# Shaping a minibinder for a Flavobacterium lipoprotein

The starting design is a helical minibinder of 92 residues that lies across helices and loops of a Flavobacterium lipoprotein. All structures and binding outcomes here are computed predictions, and none comes from an experiment.

Target sequence, possibly a single domain of the protein: MKKTISIIATILILHSCSNDQEKIITGTLNPNFVSIINFQTASDIEIYKFIERIDSSAVKLNDTELKASSKFYHNLLKHKLIRFPSFNLKLKDNSEILIFIDKNHYRKIEKYDYSGSDTEYKVNIKLRYKEIEKDILLCDSILEMDIKKLK

Starting binder: NNKKIRRELKKALQKVLDRLEKSGIDDPPIDIDEVRKAIKRLKAKAENPDVDIDEEKAKKFIKRLRSLLDDPDIDLIIIILQLLAVMKALNR

The predicted pose of the binder on its target:
């Protein structure tokens, strides 16, 4: 048996004991109202200028929410998530979270993620995710989807 | 749920729309035409008594939008970011 195999197994065991990296959550899809910002079709220059305008305004106004928005978009750039689809889940305590997801996994959610969908469907999603940064959650896999058509 | 808040929200949204009517240029990644459409949809939702509106969230956003709209030097992007927050809060 190679020592390298033992080291890898030990690392995997330690990662399995860390629940902070792998979390499971269940929530109800809170559909997008409208898409005003389209990062998927914008050029890199257009995206950088968009973020620079937020940066400049955050500094000029010394505004806490603008500073948080600036940090959020910079972190999306850092982790190459700026062009990823995202969706909102409403949790049992009525809080909402934003989940980033690759395009392939998003295909399962996509047809329900439109304005007014919650008058036609209740979509419960159980998923596994990782916290990439504070407030940046990346879906690893969709474990369950329960779709109930509303009258 | 309450007519005063709905009226004040409609007035604030109309002021955003008036500011945008002076802009005829797309501002990628922001789609100005979609912003105009979103404002019109929000106004329609505010007029619809069957749509529930969280009064305390609406008051906060109205106050903040008015403060931003009173600044003639404010970058339009900041108003649009606040509009996104309003849309998310009123998406029920």
């Amino acid at each position: 048996m190679k020592k390298t195999i033992s080291i890898i197994a030990t690392i995997l065991i330690l990662h399995s004991c860390s629940n902070d990296q792998e979390k499971i959550i269940t929530g109800t899809l809170n559909p997008n109202f409208v898409s005003i910002i389209n990062f998927q079709t914008a050029s890199d220059i257009e995206i950088y200028k968009f973020i620079e305008r937020i940066d400049s305004s955050a500094v000029k106004l010394n505004d806490t929410e603008l500073k948080a928005s600036s940090k959020f978009y910079h972190n999306l750039l850092k982790h190459k998530l700026i062009r990823f689809p995202s969706f909102n889940l409403k949790l049992k305590d009525n809080s909402e979270i934003l989940i980033f997801i690759d395009k392939n996994h998003y295909r399962k959610i996509e047809k329900y993620d439109y304005s007014g969908s919650d008058t036609e469907y209740k979509v419960n999603i159980k998923l596994r995710y990782k916290e990439i940064e504070k407030d940046i959650l990346l879906c690893d896999s969709i474990l369950e989807m329960d779709i109930k058509k509303l009258k | 749920n309450n007519k005063k808040i709905r009226r004040e929200l409609k007035k604030a949204l109309q002021k955003v729309l008036d500011r945008l009517e002076k802009s005829g240029i797309d501002d990628p990644p922001i789609d100005i035409d979609e912003v105009r459409k979103a404002i019109k949809r929000l106004k329609a939702k505010a007029e619809n008594p069957d749509v529930d509106i969280d009064e305390e969230k609406a008051k906060k956003f109205i106050k903040r939008l008015r403060s931003l709209l009173d600044d003639p030097d404010i970058d339009l992007i900041i108003i649009i970011l606040q509009l996104l927050a309003v849309m998310k809060a009123l998406n029920r």

The binder's loop from Asp27 to Asp31 forms backbone hydrogen bonds with target Ile36 and Asn38, while helix 2 covers target Phe33, Val34 and Ile36. Helix 4 runs along a largely hydrophobic surface from target Leu66 past Ile54 to Phe33. Binder Asp27 and Asp75 both form salt bridges with target Arg53.

Each round alters the template, meaning the best design so far.

## Around target Arg53 and Phe33

Round 1 makes D27N, removing the charge that pairs this loop residue with target Arg53. Predicted binding is about the same, and the change is dropped. Asn27 hydrogen bonds to the arginine instead, which suggests that the charge is dispensable here.

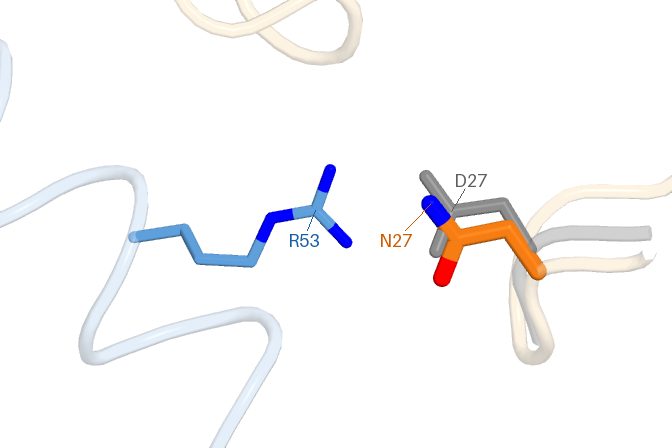
D27N beside target Arg53, with the old side chain gray, the new one orange and the target's residues blue. Dashes in these pictures mark polar contacts in a single prediction; the discussion ignores those that don't recur across predictions.

Round 2, D27G, removes the same aspartate's side chain, and with it the link to target Arg53. The result is a better predicted binder and becomes the template. Gly27 makes no lasting contact, but binder Pro28 gains target Ala42 and binder Ile80 gains target Ile37, while some hydrophobic contacts elsewhere lapse. Since asparagine did not help, the benefit may come from glycine's backbone freedom more than from losing the charge.

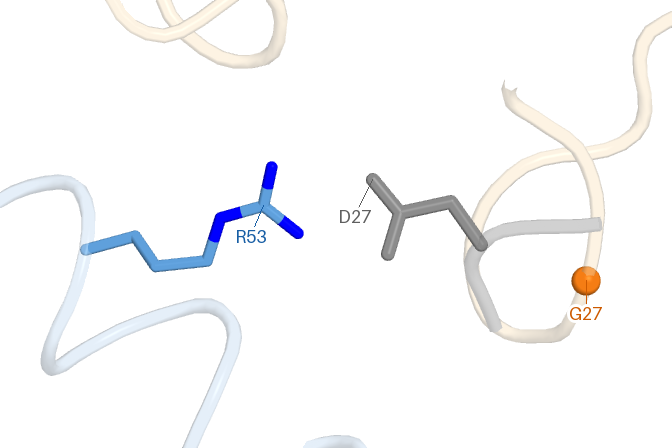
D27G shown with target Arg53.

Round 3 is I30V+R41Q. In the template, loop residue Ile30 grazes target Ile36, Ile37 and Phe50, and Arg41 in helix 2 hydrogen bonds to target Ser115. The pair is expected to bind about equally well and is not kept. Val30 only brushes target Ile36, and Gln41 rests against target Phe33, perhaps trading one modest contact for another.

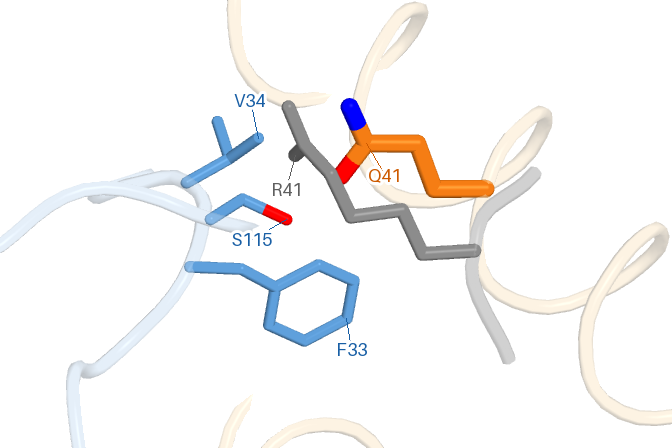
R41Q among target Phe33, Val34 and Ser115.

## Helix 4 and its surroundings

In round 4, R66Q replaces a helix 3 arginine that has no persistent partner on the target. The prediction is essentially unchanged, so the template stands. Gln66 finds no partner either, as befits a position outside the interface.

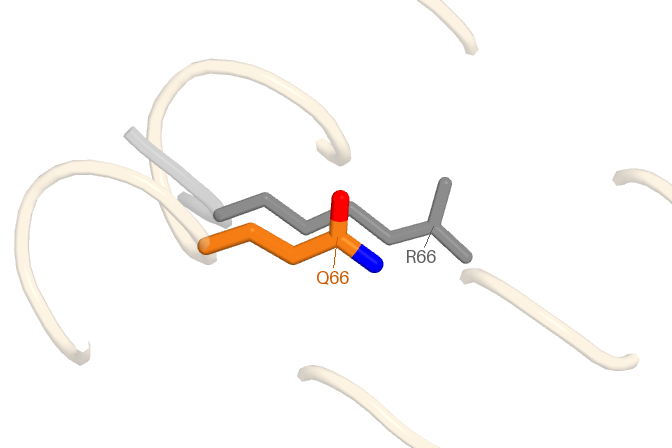
R66Q, with no target residue near enough to draw.

Round 5 tries I77V+R92Q. Binder Ile77 lies against target Phe50 and Arg53, while the terminal Arg92 has no settled contact. This is a comparable predicted binder, and neither change is retained. Val77 keeps the same partners, so the lost methyl group seems unnecessary. Gln92 adds a hydrogen bond to target Glu96 without evident benefit.

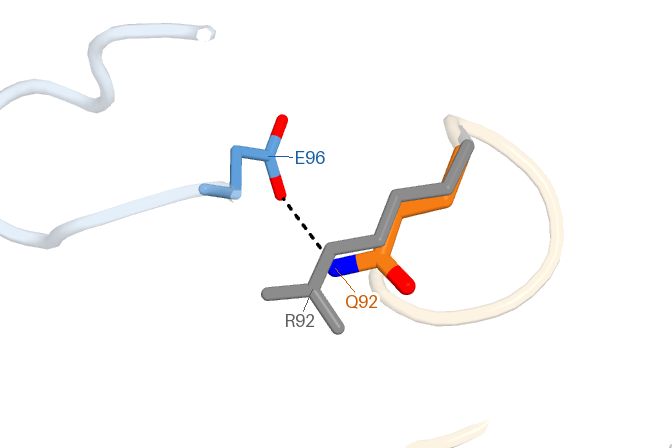
R92Q next to target Glu96.

Round 6 makes N91L at the end of helix 4, where the asparagine skims target Asn30, Asn32, Phe33 and Lys90. Expected binding stays level, and the template is unchanged. Leu91 holds no regular contact, suggesting that those light touches contribute little.

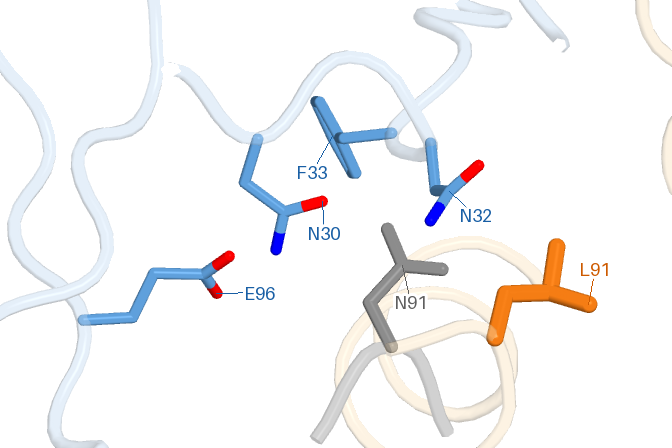
N91L with target Asn30, Asn32, Phe33 and Glu96.

In round 7, L84I moves the branch point of a helix 4 side chain that meets target Ile36. The variant is neither a better nor a poorer predicted binder and is set aside. Ile84 reaches target Ile36 and Ile37, while binder Met87 loses target Val34. Either aliphatic shape appears to fit.

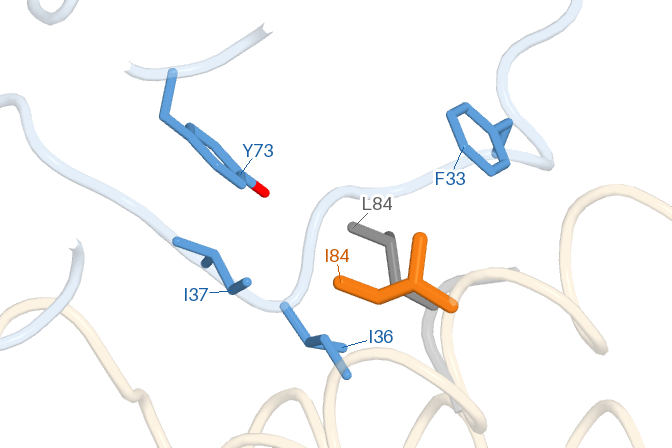
L84I amid target Phe33, Ile36, Ile37 and Tyr73.

Round 8, L83H, changes the neighboring leucine, which also leans on target Ile36. This design is expected to be a much weaker binder and is discarded. His83 does not engage the target, and binder Ile80 loses target Ile37, although binder Ile30 regains target Phe50. A polar ring is probably a poor substitute for leucine against this hydrophobic stretch.

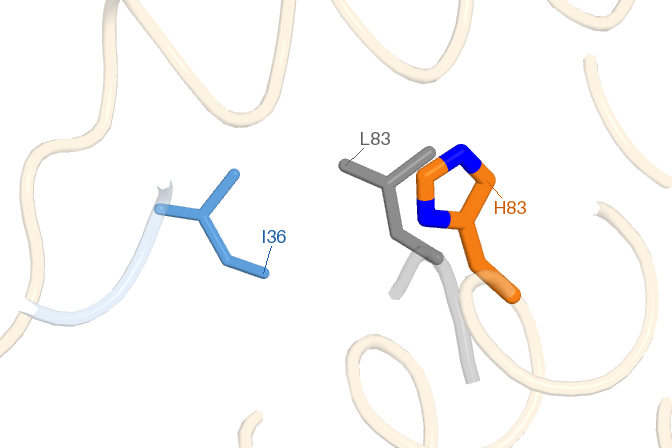
L83H beside target Ile36.

Round 9 introduces I78D in helix 4, where the isoleucine contacts target Ser57 and Leu66. A far poorer predicted binder results, and the template stays. Asp78 forms salt bridges with target Arg53 and Lys60 and a hydrogen bond to target Ser57, while binder Asp75 loses its packing against that arginine. The new polar bonds probably cannot repay the loss of hydrophobic contact and the cost of stripping water from a carboxylate.

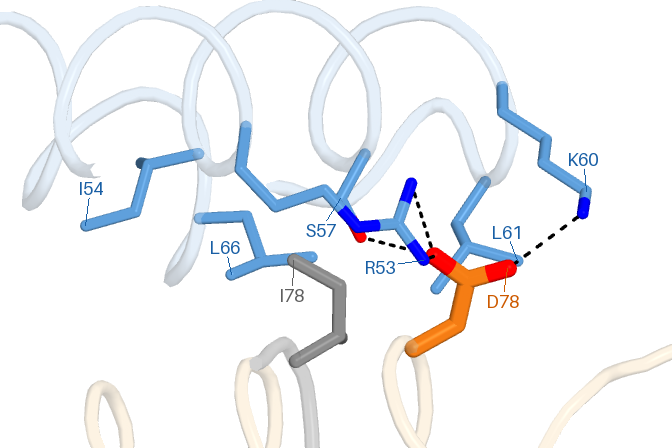
I78D with target Arg53, Ser57, Lys60 and Leu66 among its neighbors.

## The Pro29 loop, helix 2 and the start of helix 4

Round 10 combines P29F+R41N. Binder Pro29 sits against target Phe39 and Phe50 and shares a backbone hydrogen bond with target Asn38; binder Arg41 bonds to target Ser115. The variant is expected to be a weaker binder and is not adopted. Phe29 keeps proline's contacts and adds target Glu46, but Asn41 scarcely reaches the serine, which binder Lys37 now meets. Binder Pro28, Glu34 and Met87 lose contacts. A bulkier, less constrained loop could be responsible, though the shorter side chain at 41 may share the blame.

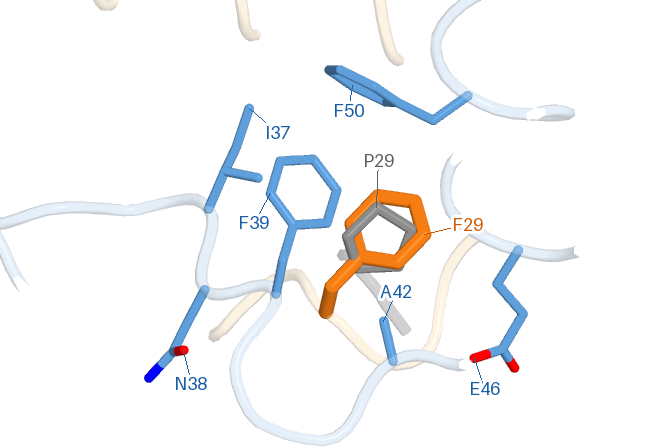
P29F near target Asn38, Phe39, Glu46 and Phe50.

Round 11 pairs K37E+I78V. Lys37 in helix 2 has no stable hold on the target, and binder Ile78 touches target Ser57 and Leu66. This design is expected to be a stronger binder, so both changes join D27G in the template. Val78 contacts target Leu61 and Leu66, binder Ile74 regains target Leu61, and Glu37 only grazes target Val34. A smaller side chain that stays nonpolar, unlike aspartate, may settle more easily against the leucines. The charge reversal at 37 could also matter, and neither change is tested alone.

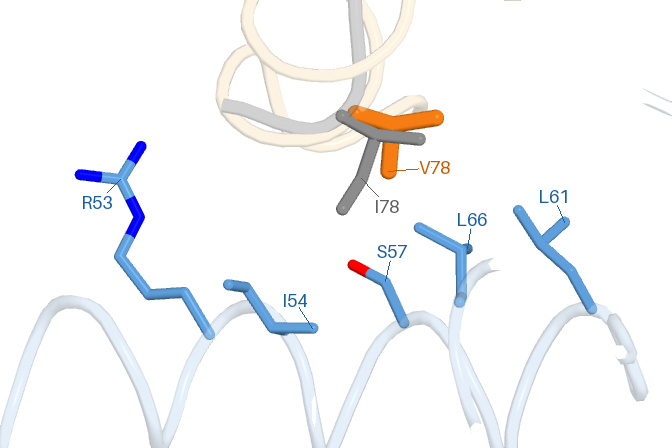
I78V facing target Ile54, Ser57, Leu61 and Leu66.

Round 12 is P29E+D75P. It replaces the proline lying against target Phe39 and Phe50 and the loop aspartate paired with target Arg53. The outcome is a much poorer predicted binder, which is dropped. Glu29 keeps the backbone bond to target Asn38 but sits near the like charge of target Glu46, and Pro75 touches the arginine without a salt bridge. The binder shifts: its Asp71 and Asp73 pair with target Lys60, while its Leu42 and Lys45 leave target Phe33. Repulsion, lost aromatic packing and the missing bridge may all contribute.

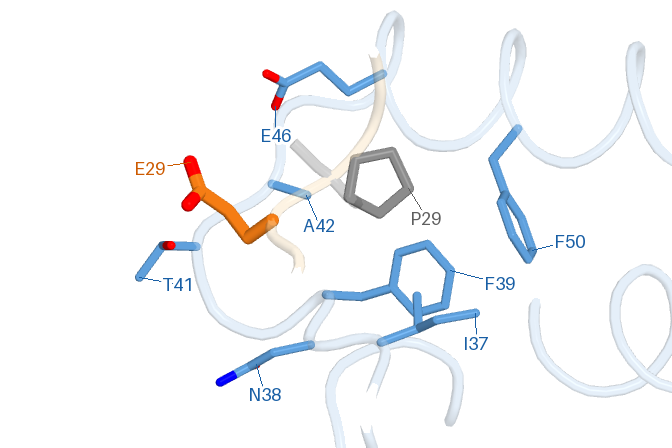
P29E near target Asn38, Phe39, Glu46 and Phe50.

Round 13 makes I32L+R41Q in helix 2, where Ile32 has no regular target partner and Arg41 bonds to target Ser115. Predicted binding holds steady, and so does the template. Leu32 remains uninvolved, while Gln41 keeps the hydrogen bond and adds target Phe33. The binder's nearby loop also gains contacts, but these bring no apparent advantage.

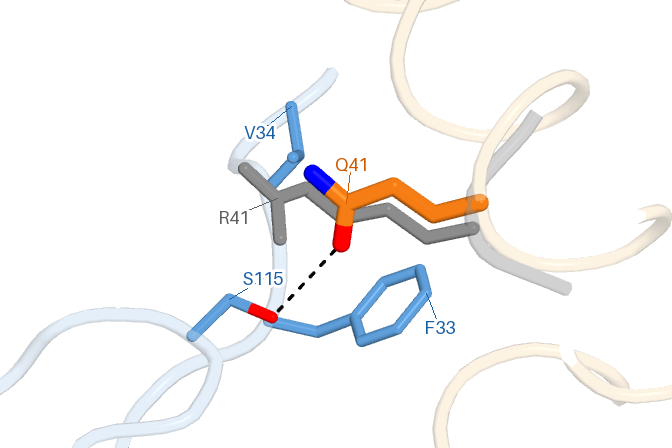
R41Q with target Phe33, Val34 and Ser115.

## Contacts with the target's Arg53 helix and Phe33 loop

In round 14, D75E lengthens the acidic side chain that lies against target Arg53 and forms a salt bridge with it. The design is a poorer predicted binder, so aspartate stays. Glu75 makes only glancing contact with target Arg53 and Ser57. Because the charge is preserved, the bridge seems to depend on aspartate's shorter reach.

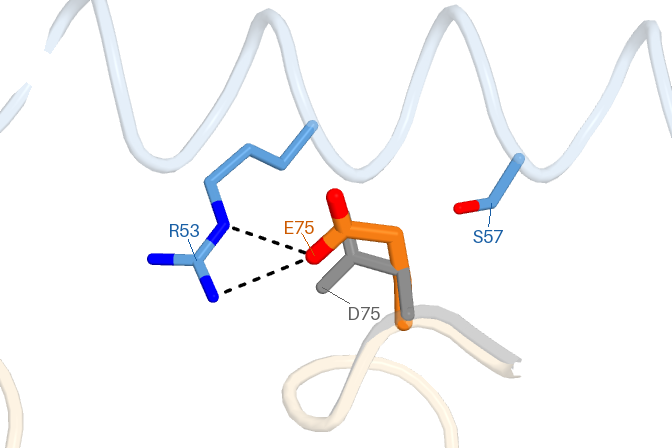
D75E beside target Arg53 and Ser57.

Round 15 applies D75L+L81A to that same partner of target Arg53 and to the helix 4 leucine resting on target Ile54. A far weaker binder is expected, and both changes are discarded. Leu75 touches the arginine but cannot pair with its charge, and Ala81 hardly reaches the isoleucine. Binder Pro28, Glu34 and Lys45 also lose contacts. The missing bridge fits the other results at 75, and a gap left by alanine may add to the damage.

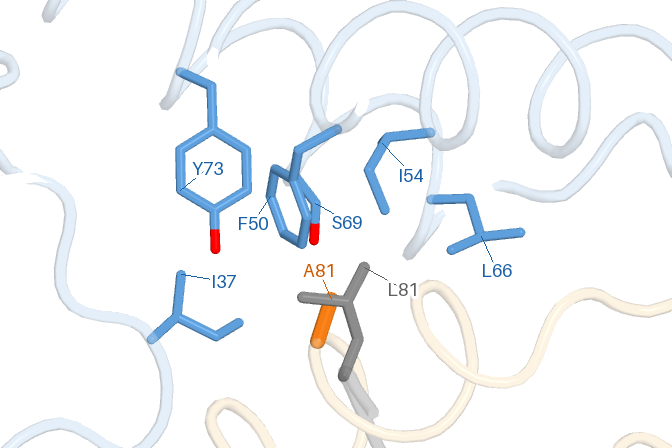
L81A surrounded by target Phe50, Ile54, Leu66 and Tyr73.

Round 16 tests P28L+K45I. Binder Pro28 meets target Thr41, Ala42 and Glu46, and binder Lys45 lies along target Phe33. The variant is a similar predicted binder and is not carried forward. Leu28 turns to target Lys49, Phe50 and Arg53, and Ile45 keeps the lysine's partner. Gains along the loop may be offset by contacts lost at binder Arg41, Ile80 and Leu83.

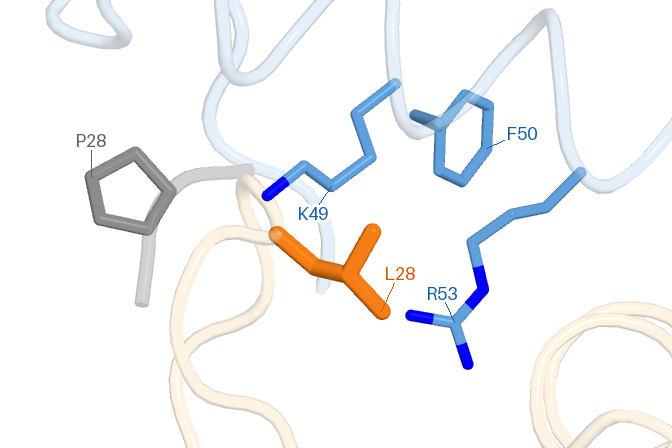
P28L with target Lys49, Phe50 and Arg53, the old binder overlaid on the new pose.

Round 17 makes R41Q alone, replacing the arginine that bonds to target Ser115. Binding is expected to be much the same, and the template is kept. Gln41 preserves that hydrogen bond and touches target Phe33, so a positive charge seems unnecessary here.

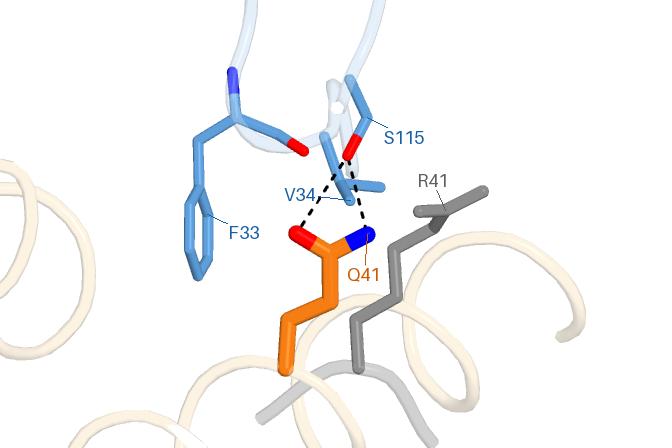
R41Q alongside target Phe33, Val34 and Ser115.

## The whole interface

The best design overall comes from round 11 and carries D27G+K37E+I78V. It is a far better predicted binder than the starting design, and its interface is modelled with confidence.

Final binder: NNKKIRRELKKALQKVLDRLEKSGIDGPPIDIDEVREAIKRLKAKAENPDVDIDEEKAKKFIKRLRSLLDDPDIDLIVIILQLLAVMKALNR

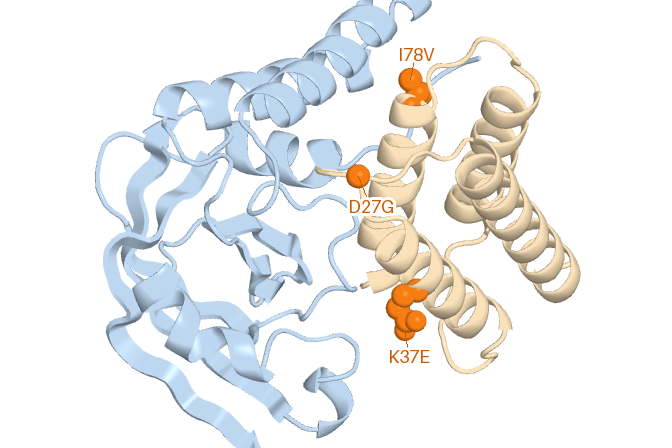
The final complex, with the target pale blue, the binder pale orange and side chains that differ from the start as orange spheres.

The predictions favor an aliphatic face on helix 4, where binder positions 77, 78, 80, 81, 83 and 84 cover target Ile36, Ile37, Phe50, Ile54, Leu61 and Leu66. Valine suits 78, at least alongside Glu37, and conservative swaps at 77 and 84 are tolerated. In the binder's loops, they favor glycine at 27, proline at 29 against target Phe39 and Phe50, and aspartate at 75 to pair with target Arg53. The edges are more permissive: position 41 accepts arginine or glutamine, and the changes tried at 28, 45, 91 and 92 make little difference.

The predictions argue against aspartate at 78, histidine at 83, and even a longer acid at 75. Replacing binder Pro29 or trimming Leu81 also looks risky, although that evidence comes only from paired changes. Against this target, extra polar contacts appear to be worth less than a well-fitted hydrophobic face with a precisely placed salt bridge beside it.